The starting design is a 64-residue minibinder that lays two helices and a C-terminal tail against its target, glycerol-3-phosphate cytidylyltransferase.

Starting binder: MSKKERKYLIKQYKYSYKQLKKYYKLAEAVKGKNKEYIKQIRKYTRILVDLSNKLPDVTEKDFN

Target: MKKSLVITSGHFDPLHVGHIEYLRQAKELATDLLVIVNSDKSTFLKKGYIFMPCIERKEIISSLKYVDKVVTSIDSDSTVIKTVKQVYAKFKHEYERIYFANGGDRCGDVAEKEICDKLGIILVYGLGAKIQSSSSLVKNAIMVV

Predicted complex (target, then binder):
């Protein structure tokens, strides 16, 4: 089978409409969508509190019909570098192409760039609410040189 | 689905998102220390997911 995987990540505490649109756009890039849900530790580090524990956030993300796989981040910092490595090692033989999709204001200098370049994971930028007005922006985000 | 069903579901989606934003602000103001606000956030998040699955082509334009 000739399949592709797109990996994306987020805290999703709570999930909102902007996240839903972002995830739908990510699914359009590949056959399967894998979502990395940030740990309770990482979310607490970012916000100083959490609304829903990671196990509940995973359950909610898993119930979206366009989300194919969900994993919890194993990273203890604000990145998902270790988790991307783990996902790649687990799924590299199943997929001919793997993307790492980034939302919003990200433009080329994400913490995961080095590991993605090393593993041959294709970085995609600009997903989410900022892209909602133009399909040409989505095309440009997919066309990573 | 019919245009009437879609319109009704979009109305429910907008209401649920409005409620989620309301309780998010309330919960944020007390730094997550109010269990009832968290309960409402859980409730409306799950409703939004259910409606999102029924409305695969809903975009930001449907809310603006």
């Amino acid at each position: 089978m000739k399949k592709s995987l797109v990996i994306t990540s987020g805290h999703f505490d709570p999930l909102h409409v902007g996240h839903i649109e972002y995830l739908r756009q990510a699914k359009e890039l590949a056959t399967d969508l894998l979502v990395i849900v940030n740990s309770d530790k990482s979310t607490f580090l970012k916000k100083g509190y959490i609304f829903m524990p990671c196990i509940e956030r995973k359950e909610i993300i898993s119930s979206l019909k366009y989300v194919d796989k969900v994993v919890t981040s194993i990273d203890s910092d604000s990145t998902v570098i270790k988790t991307v490595k783990q996902v790649y090692a687990k799924f590299k033989h199943e997929y001919e192409r793997i993307y790492f999709a980034n939302g919003g204001d990200r433009c080329g200098d994400v913490a995961e760039k080095e590991i993605c370049d090393k593993l041959g994971i294709i970085l995609v930028y600009g997903l989410g609410a900022k892209i909602q007005s133009s399909s040409s922006l989505v095309k440009n985000a997919i066309m990573v040189v | 689905m019919s245009k009437k069903e879609r319109k009704y579901l979009i109305k429910q989606y907008k209401y649920s998102y409005k409620q989620l934003k309301k309780y998010y602000k309330l919960a944020e103001a007390v730094k997550g220390k109010n269990k009832e606000y968290i309960k409402q956030i859980r409730k409306y998040t799950r409703i939004l997911v259910d409606l999102s699955n029924k409305l695969p082509d809903v975009t930001e334009k449907d809310f603006n």

All structures and binding effects here are computed, and none has been measured.

On the binder's first helix, Tyr13 and Tyr17 rest against target Val17, while Tyr24 and Ala27 help cover a hydrophobic patch around target Pro14 and Phe51. Binder Lys31, in the connecting loop, lies against target Tyr49. The second helix covers more of the patch with Ile38 and Ile41, forms salt bridges from Arg42 and Arg46 to the target's acidic Glu56/Glu59 region, and ends with hydrogen bonds from Ser52 and Asn53. The tail brings Phe63 back to target Val17.

Each design mutates the baseline, meaning the best binder so far. Mutations always refer to the binder.

## Design 1: Ser52Leu and Glu60Leu

With Ser52Leu and Glu60Leu, predicted affinity for the target worsens sharply. Binder Ser52 hydrogen bonds to target Arg24 and Tyr66, whereas leucine offers only nonpolar contact with target Ile20 and Leu64. In the tail, Leu60 reaches target Val17 and removes a like-charge pairing with target Glu21, but loses the backbone hydrogen bond to it. The lost polar contacts may outweigh the new packing, though the two mutations can't be separated here.

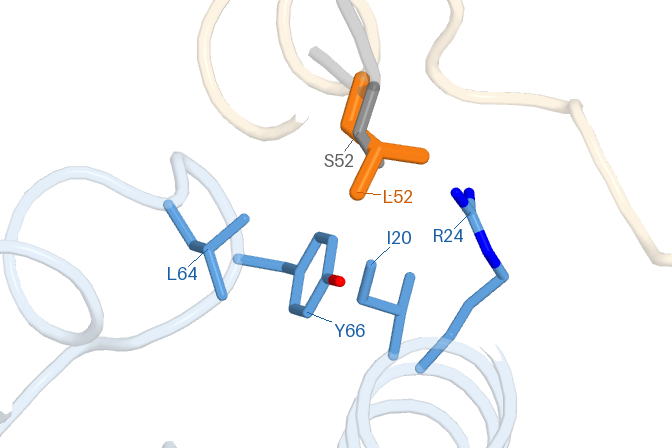
Ser52Leu near target Ile20, Arg24, Leu64 and Tyr66, with the old side chain gray, the new one orange and target residues blue. Here and below, any dashes link polar atoms that lie close in one sampled model; only those that persist from model to model count as bonds in the text.

## Design 2: Tyr17Leu and Glu28Leu

When Tyr17Leu and Glu28Leu are introduced, the modelled complex is weaker. Both are on the first helix. Binder Leu17 still meets target Val17, and Leu28 settles against target Tyr49 and Phe51, which the glutamate only grazed. The second helix gains contacts too, so the contacts alone don't explain the decline.

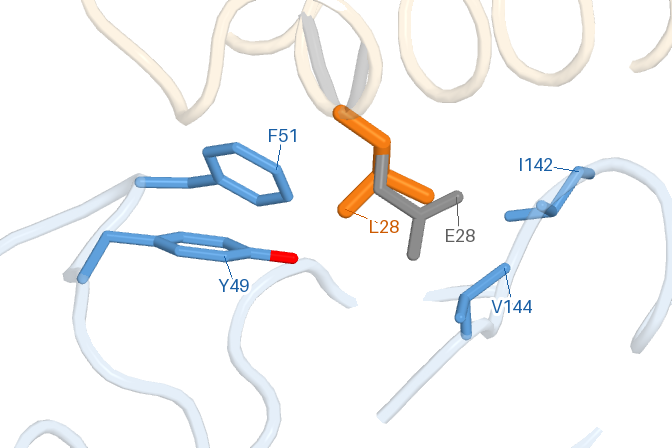
Glu28Leu near target Tyr49 and Phe51, with the old binder laid onto the new pose.

## Design 3: Ala27Gly and Glu28Lys

Next come Ala27Gly and Glu28Lys, which together are predicted to enhance binding. Glycine gives up most of the alanine's contact with target Phe51, and lysine, like the glutamate before it, only brushes target Tyr49 and Phe51. Binder Thr45 picks up target Leu15. A smaller side chain or the charge reversal might let the helices seat better, but neither can be credited alone. Both mutations enter the baseline.

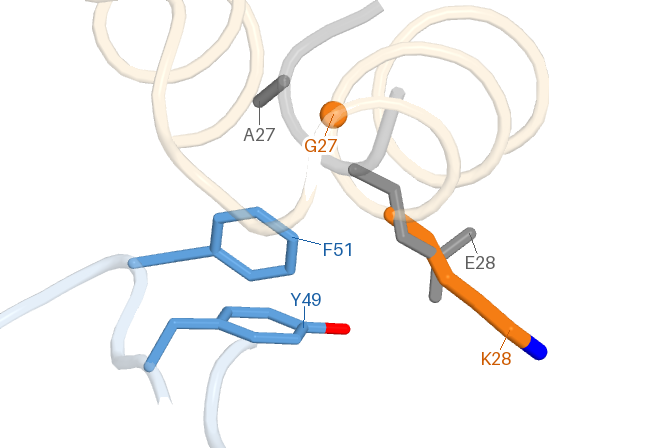
Ala27Gly and Glu28Lys beside target Tyr49 and Phe51.

## Design 4: Phe63Tyr

Relative to the baseline, Phe63Tyr gives a better predicted binder. The tail's aromatic ring stays against target Val17, and the added hydroxyl hydrogen bonds to target Glu21. That bond is the likely source of the gain, since it satisfies a nearby carboxylate without sacrificing packing. Tyr63 is carried forward.

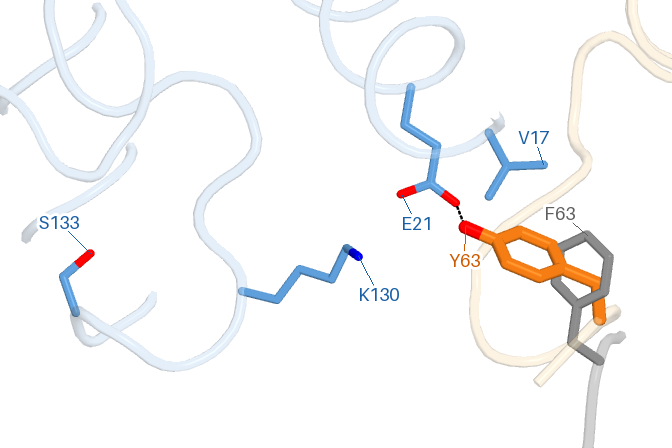
Phe63Tyr with target Val17 and Glu21.

## Design 5: Lys31Phe and Thr45Tyr

Judged against the baseline, Lys31Phe with Thr45Tyr greatly diminishes computed binding. Binder Phe31 keeps the loop's contact with target Tyr49. In the middle of the second helix, Tyr45 extends beyond threonine's partners, target Leu15 and Ile60, to His16 and Ile20. Meanwhile binder Ile38 leaves target Phe51, and binder Arg46 loses its salt bridge to target Glu56. The big ring may be propping the helix away, although Phe31 could also contribute.

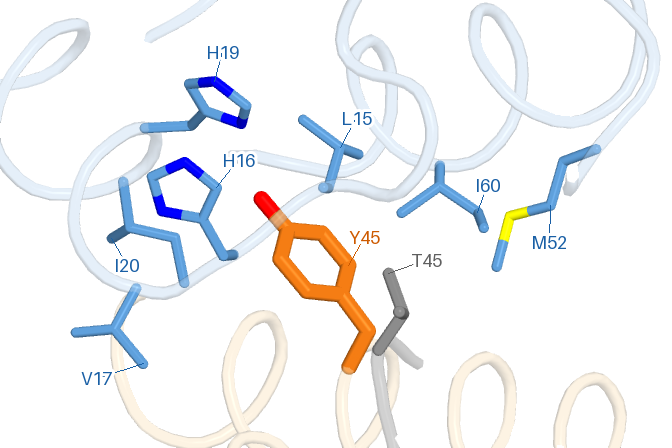
Thr45Tyr among target Leu15, His16, Ile20 and Ile60.

## Design 6: Gly27His and Glu60Arg

With Gly27His and Glu60Arg, expected affinity falls steeply. The old residues lightly touched target Phe51 and Glu21, respectively, and neither replacement finds a stable partner. Even the opposite charge on Arg60 yields no salt bridge. The binder shifts, and despite some new contacts elsewhere, it loses those from Leu20, Lys31 and Ile41 to target His16, Tyr49 and Pro14. Histidine may be too bulky at position 27, but it isn't tested alone.

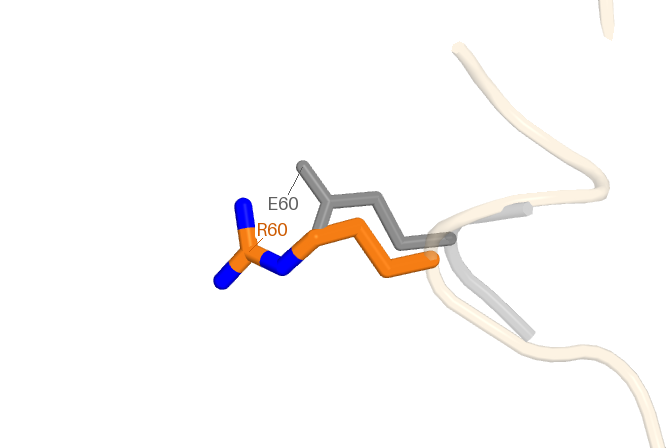
Glu60Arg, with the old binder laid onto the new pose and no target residue near enough to draw.

## Design 7: Arg42Met and Asn53His

When Arg42Met and Asn53His go in, the predicted complex is much weaker. No reliable binding pose emerges, so only the old contacts can be described. Binder Arg42 forms a salt bridge with target Glu56, and Asn53 hydrogen bonds to the backbone of target Ser63 and Lys65. Methionine has no charge and histidine has different bonding geometry, so the second helix plausibly loses an anchor toward each end.

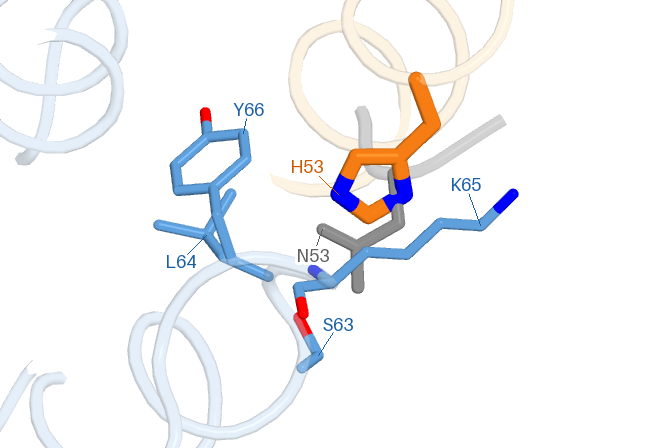
Asn53His near target Ser63, Leu64, Lys65 and Tyr66.

## Design 8: Leu20Pro and Gly32Asn

For Leu20Pro with Gly32Asn, the prediction is greatly reduced binding. In the loop, Asn32 reaches target Phe51 and hydrogen bonds to the backbone of target Ile50, where glycine had little contact. However, Pro20 loses the leucine's contact with target His16, and binder Lys31 and Ile38 leave target Tyr49 and Phe51. Proline lacks the amide hydrogen a helix needs, which makes it the likelier culprit.

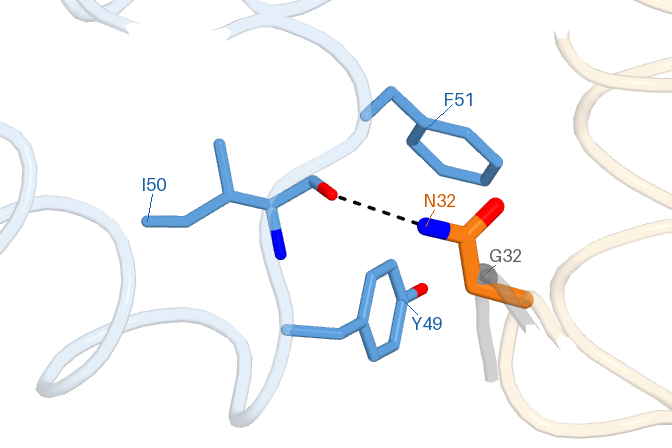
Gly32Asn beside target Tyr49, Ile50 and Phe51.

## Design 9: Leu20Pro and Asn53Ser

Relative to the baseline, Leu20Pro with Asn53Ser makes a far poorer predicted binder, with no dependable pose. Proline again replaces the leucine that meets target His16, and serine may be too short to reproduce asparagine's bonds to the backbone of target Ser63 and Lys65. Both proline designs fare badly, so this says little about serine by itself.

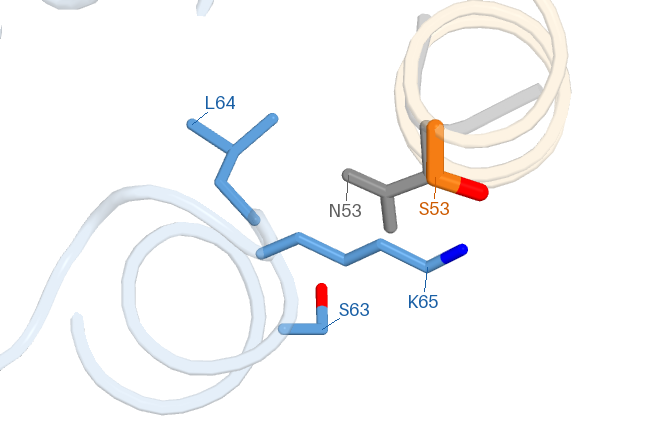
Asn53Ser near target Ser63, Leu64 and Lys65, with the variant laid onto the earlier design's pose.

## Design 10: Arg42Gln

Judged against the baseline, Arg42Gln diminishes modelled binding. Glutamine keeps the contact with target Met52 and adds a hydrogen bond to the backbone of target Phe51, but the salt bridge to target Glu56 is gone. As a single mutation, this is good evidence that a neutral hydrogen bond doesn't replace the charge pair here.

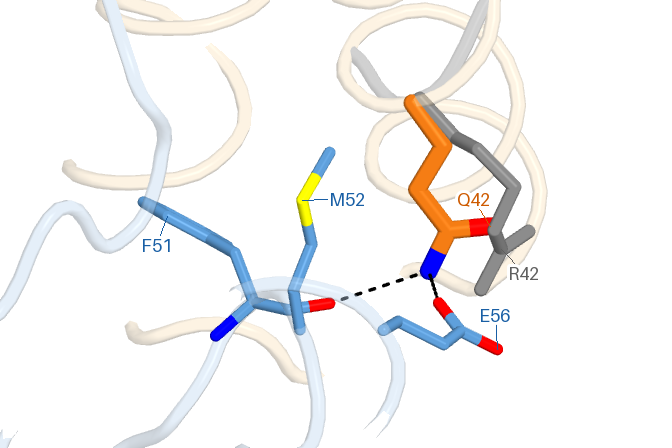
Arg42Gln with target Phe51, Met52 and Glu56.

## Design 11: Arg46Glu

With Arg46Glu, predicted affinity is roughly maintained. That is surprising, because the position loses its salt bridges to target Glu56 and Glu59 and most of its contact with target Ile60. Binder Arg42, one helical turn away, now pairs with target Glu59 as well, which may compensate. The baseline keeps Arg46.

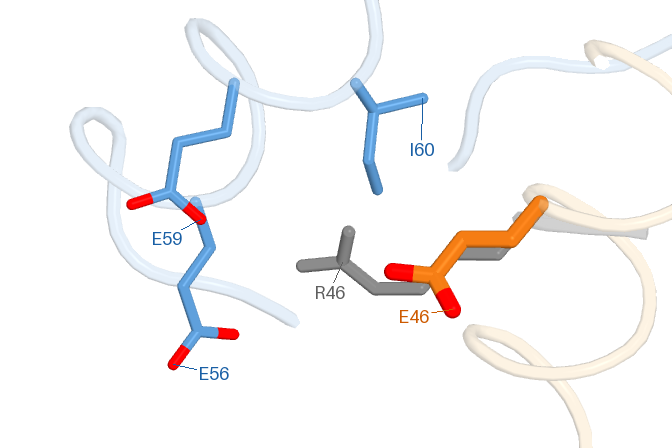
Arg46Glu near target Glu56, Glu59 and Ile60.

## Design 12: Lys31Glu

When Lys31Glu is introduced, the computed complex is about as tight as before. Either side chain lies against target Tyr49, suggesting that this loop contact uses the methylene groups and cares little about the terminal charge. Lys31 stays.

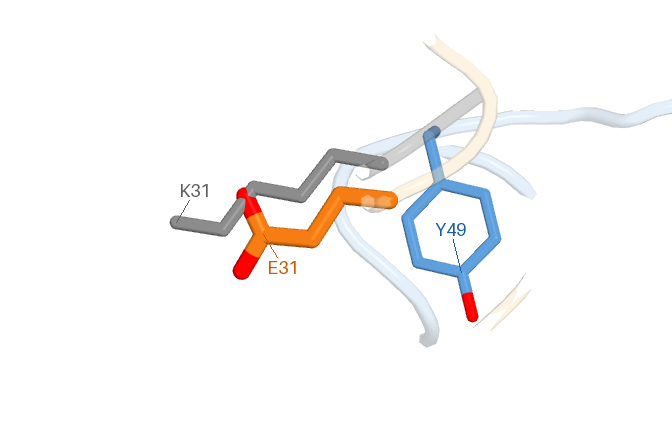
Lys31Glu against target Tyr49.

## Design 13: Val49Ile

Next is Val49Ile, which is predicted to reduce binding. Isoleucine retains valine's contacts with target Ser63 and Leu64 and also reaches target Leu15 and Ile60, while binder Arg46 loses its contact with that same Ile60. Valine probably fills this space already, so an extra carbon crowds the second helix's fit.

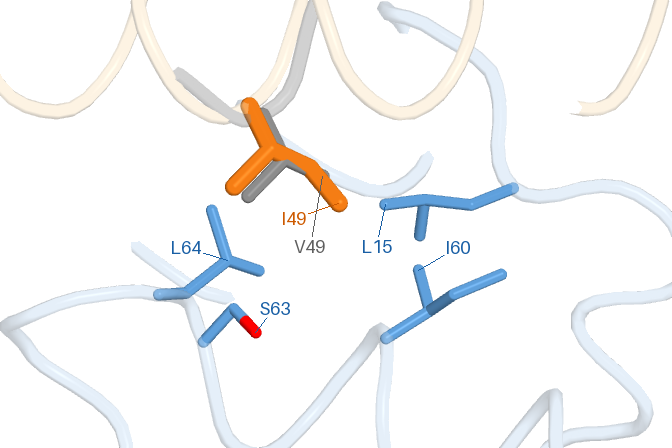
Val49Ile among target Leu15, Ile60, Ser63 and Leu64.

## Design 14: Leu48Ile

Relative to the baseline, Leu48Ile gives an essentially equivalent predicted binder. Both isomers meet target Val17 from the second helix. Binder Ser52 and Leu55 gain backbone hydrogen bonds to target Arg24, while binder Glu60 comes close to the like-charged target Glu21, and these effects may cancel. Leu48 is retained.

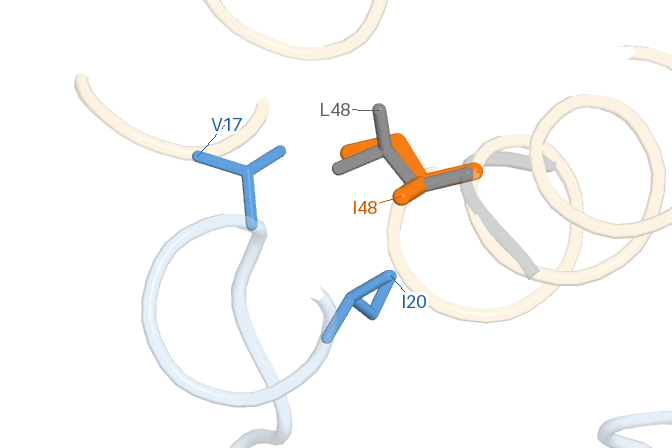
Leu48Ile near target Val17 and Ile20.

## Design 15: Lys31Val

Judged against the baseline, Lys31Val diminishes expected binding. Valine still touches target Tyr49, so the contacts offer no clear cause. Since lysine and glutamate perform alike, this loop position may prefer a flexible, polar side chain to a short, branched hydrophobe.

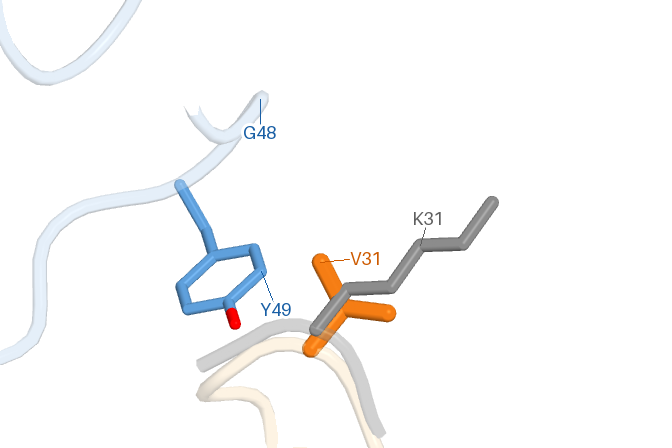
Lys31Val beside target Gly48 and Tyr49.

## Design 16: Lys31Glu and Leu55Glu

With Lys31Glu and Leu55Glu, predicted affinity worsens. Binder Glu31 keeps the contact with target Tyr49. Binder Leu55, just past the second helix, only skims target Arg24, and the glutamate makes no lasting contact there despite its complementary charge. New hydrogen bonds from binder Ser52 and Asn53 don't rescue the design. Lys31Glu is neutral alone, so suspicion falls on Leu55Glu, perhaps because leucine helps position the tail.

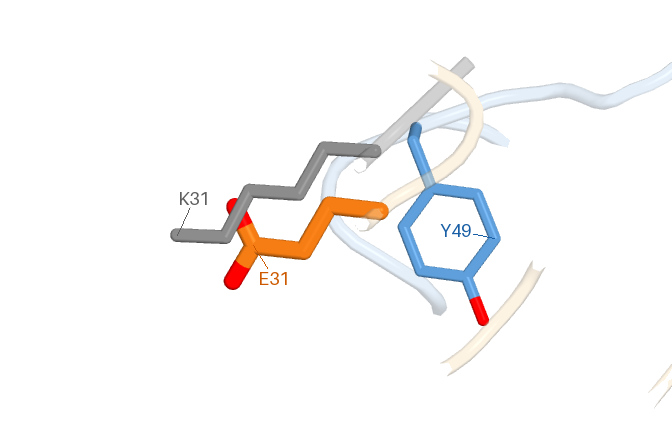
Lys31Glu next to target Tyr49.

## Design 17: Ser52Tyr

When Ser52Tyr is introduced, the modelled complex is much weaker. Tyrosine keeps the contact with target Ile20 and spreads across target Leu64, Lys65 and Tyr66, but loses serine's hydrogen bond to target Arg24. The earlier design containing Ser52Leu also loses that bond and fares badly, so the site appears to need a small polar residue.

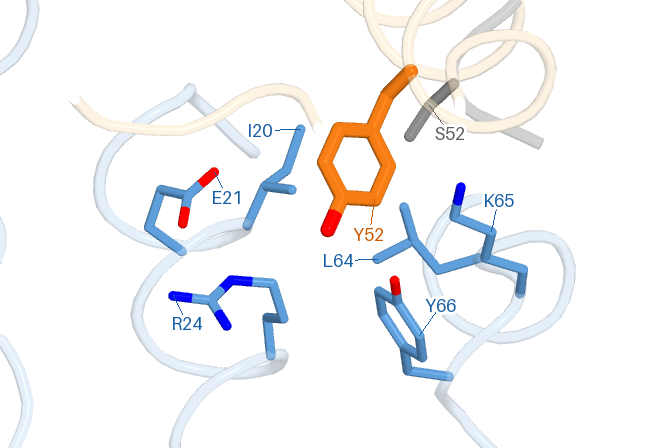
Ser52Tyr among target Ile20, Arg24, Leu64, Lys65 and Tyr66.

## Design 18: Tyr24His

For Tyr24His, the prediction is enhanced binding. Histidine preserves tyrosine's contacts with target Pro14 and Phe51, and binder Lys28 now rests against Phe51 too. The smaller ring may let this end of the first helix settle more snugly on the patch. His24 joins the baseline.

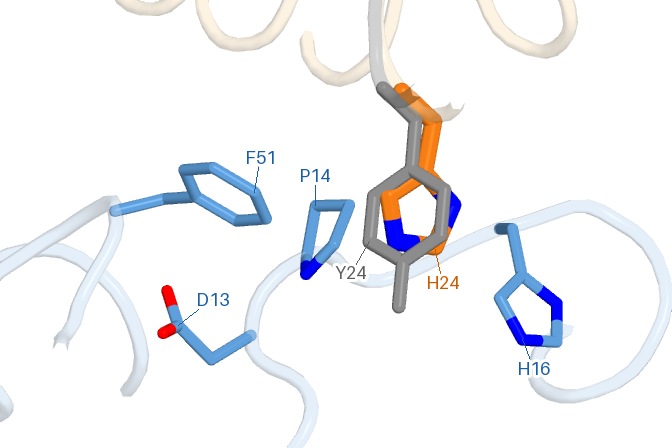
Tyr24His with target Asp13, Pro14, His16 and Phe51.

## What the predictions favor

The best design overall carries Tyr24His, Ala27Gly, Glu28Lys and Phe63Tyr. It is predicted to bind far better than the start, with a confidently modelled interface.

Final binder: MSKKERKYLIKQYKYSYKQLKKYHKLGKAVKGKNKEYIKQIRKYTRILVDLSNKLPDVTEKDYN

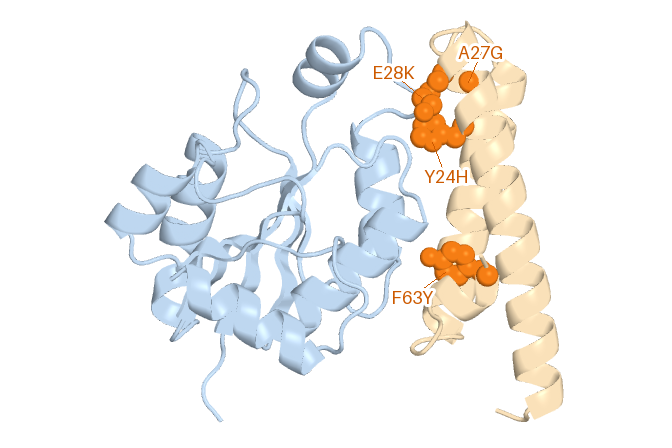
The whole final complex, with the target pale blue, the binder pale orange and side chains that differ from the start as orange spheres.

The predictions favor close coverage of the target's Pro14/Phe51 patch, using a compact ring at binder position 24, the Gly27/Lys28 pair, and Ile38 and Ile41. Target Val17 is covered by binder Tyr13, Tyr17, Tyr63 and an aliphatic residue at 48, with the Tyr63 hydroxyl also engaging target Glu21. Against target Tyr49, a flexible residue of either charge suits binder position 31.

Along the binder's second helix, they favor arginine at 42 for target Glu56, modest side chains at 45 and 49, and a small hydrogen bonder at 52 for target Arg24. Asn53 is worth keeping for its bonds to the target backbone, although it is only ever changed in pairs. The charge at 46 seems negotiable while Arg42 is present.

The changes to avoid are added bulk at binder positions 49 and 52, loss of the charge at 42, and valine at 31. The paired mutations also argue, less directly, against proline at 20, large rings at 27 or 45, and glutamate at 55. On this target, the models often prefer a well-fitted side chain with its polar partner intact to a larger one that touches more surface.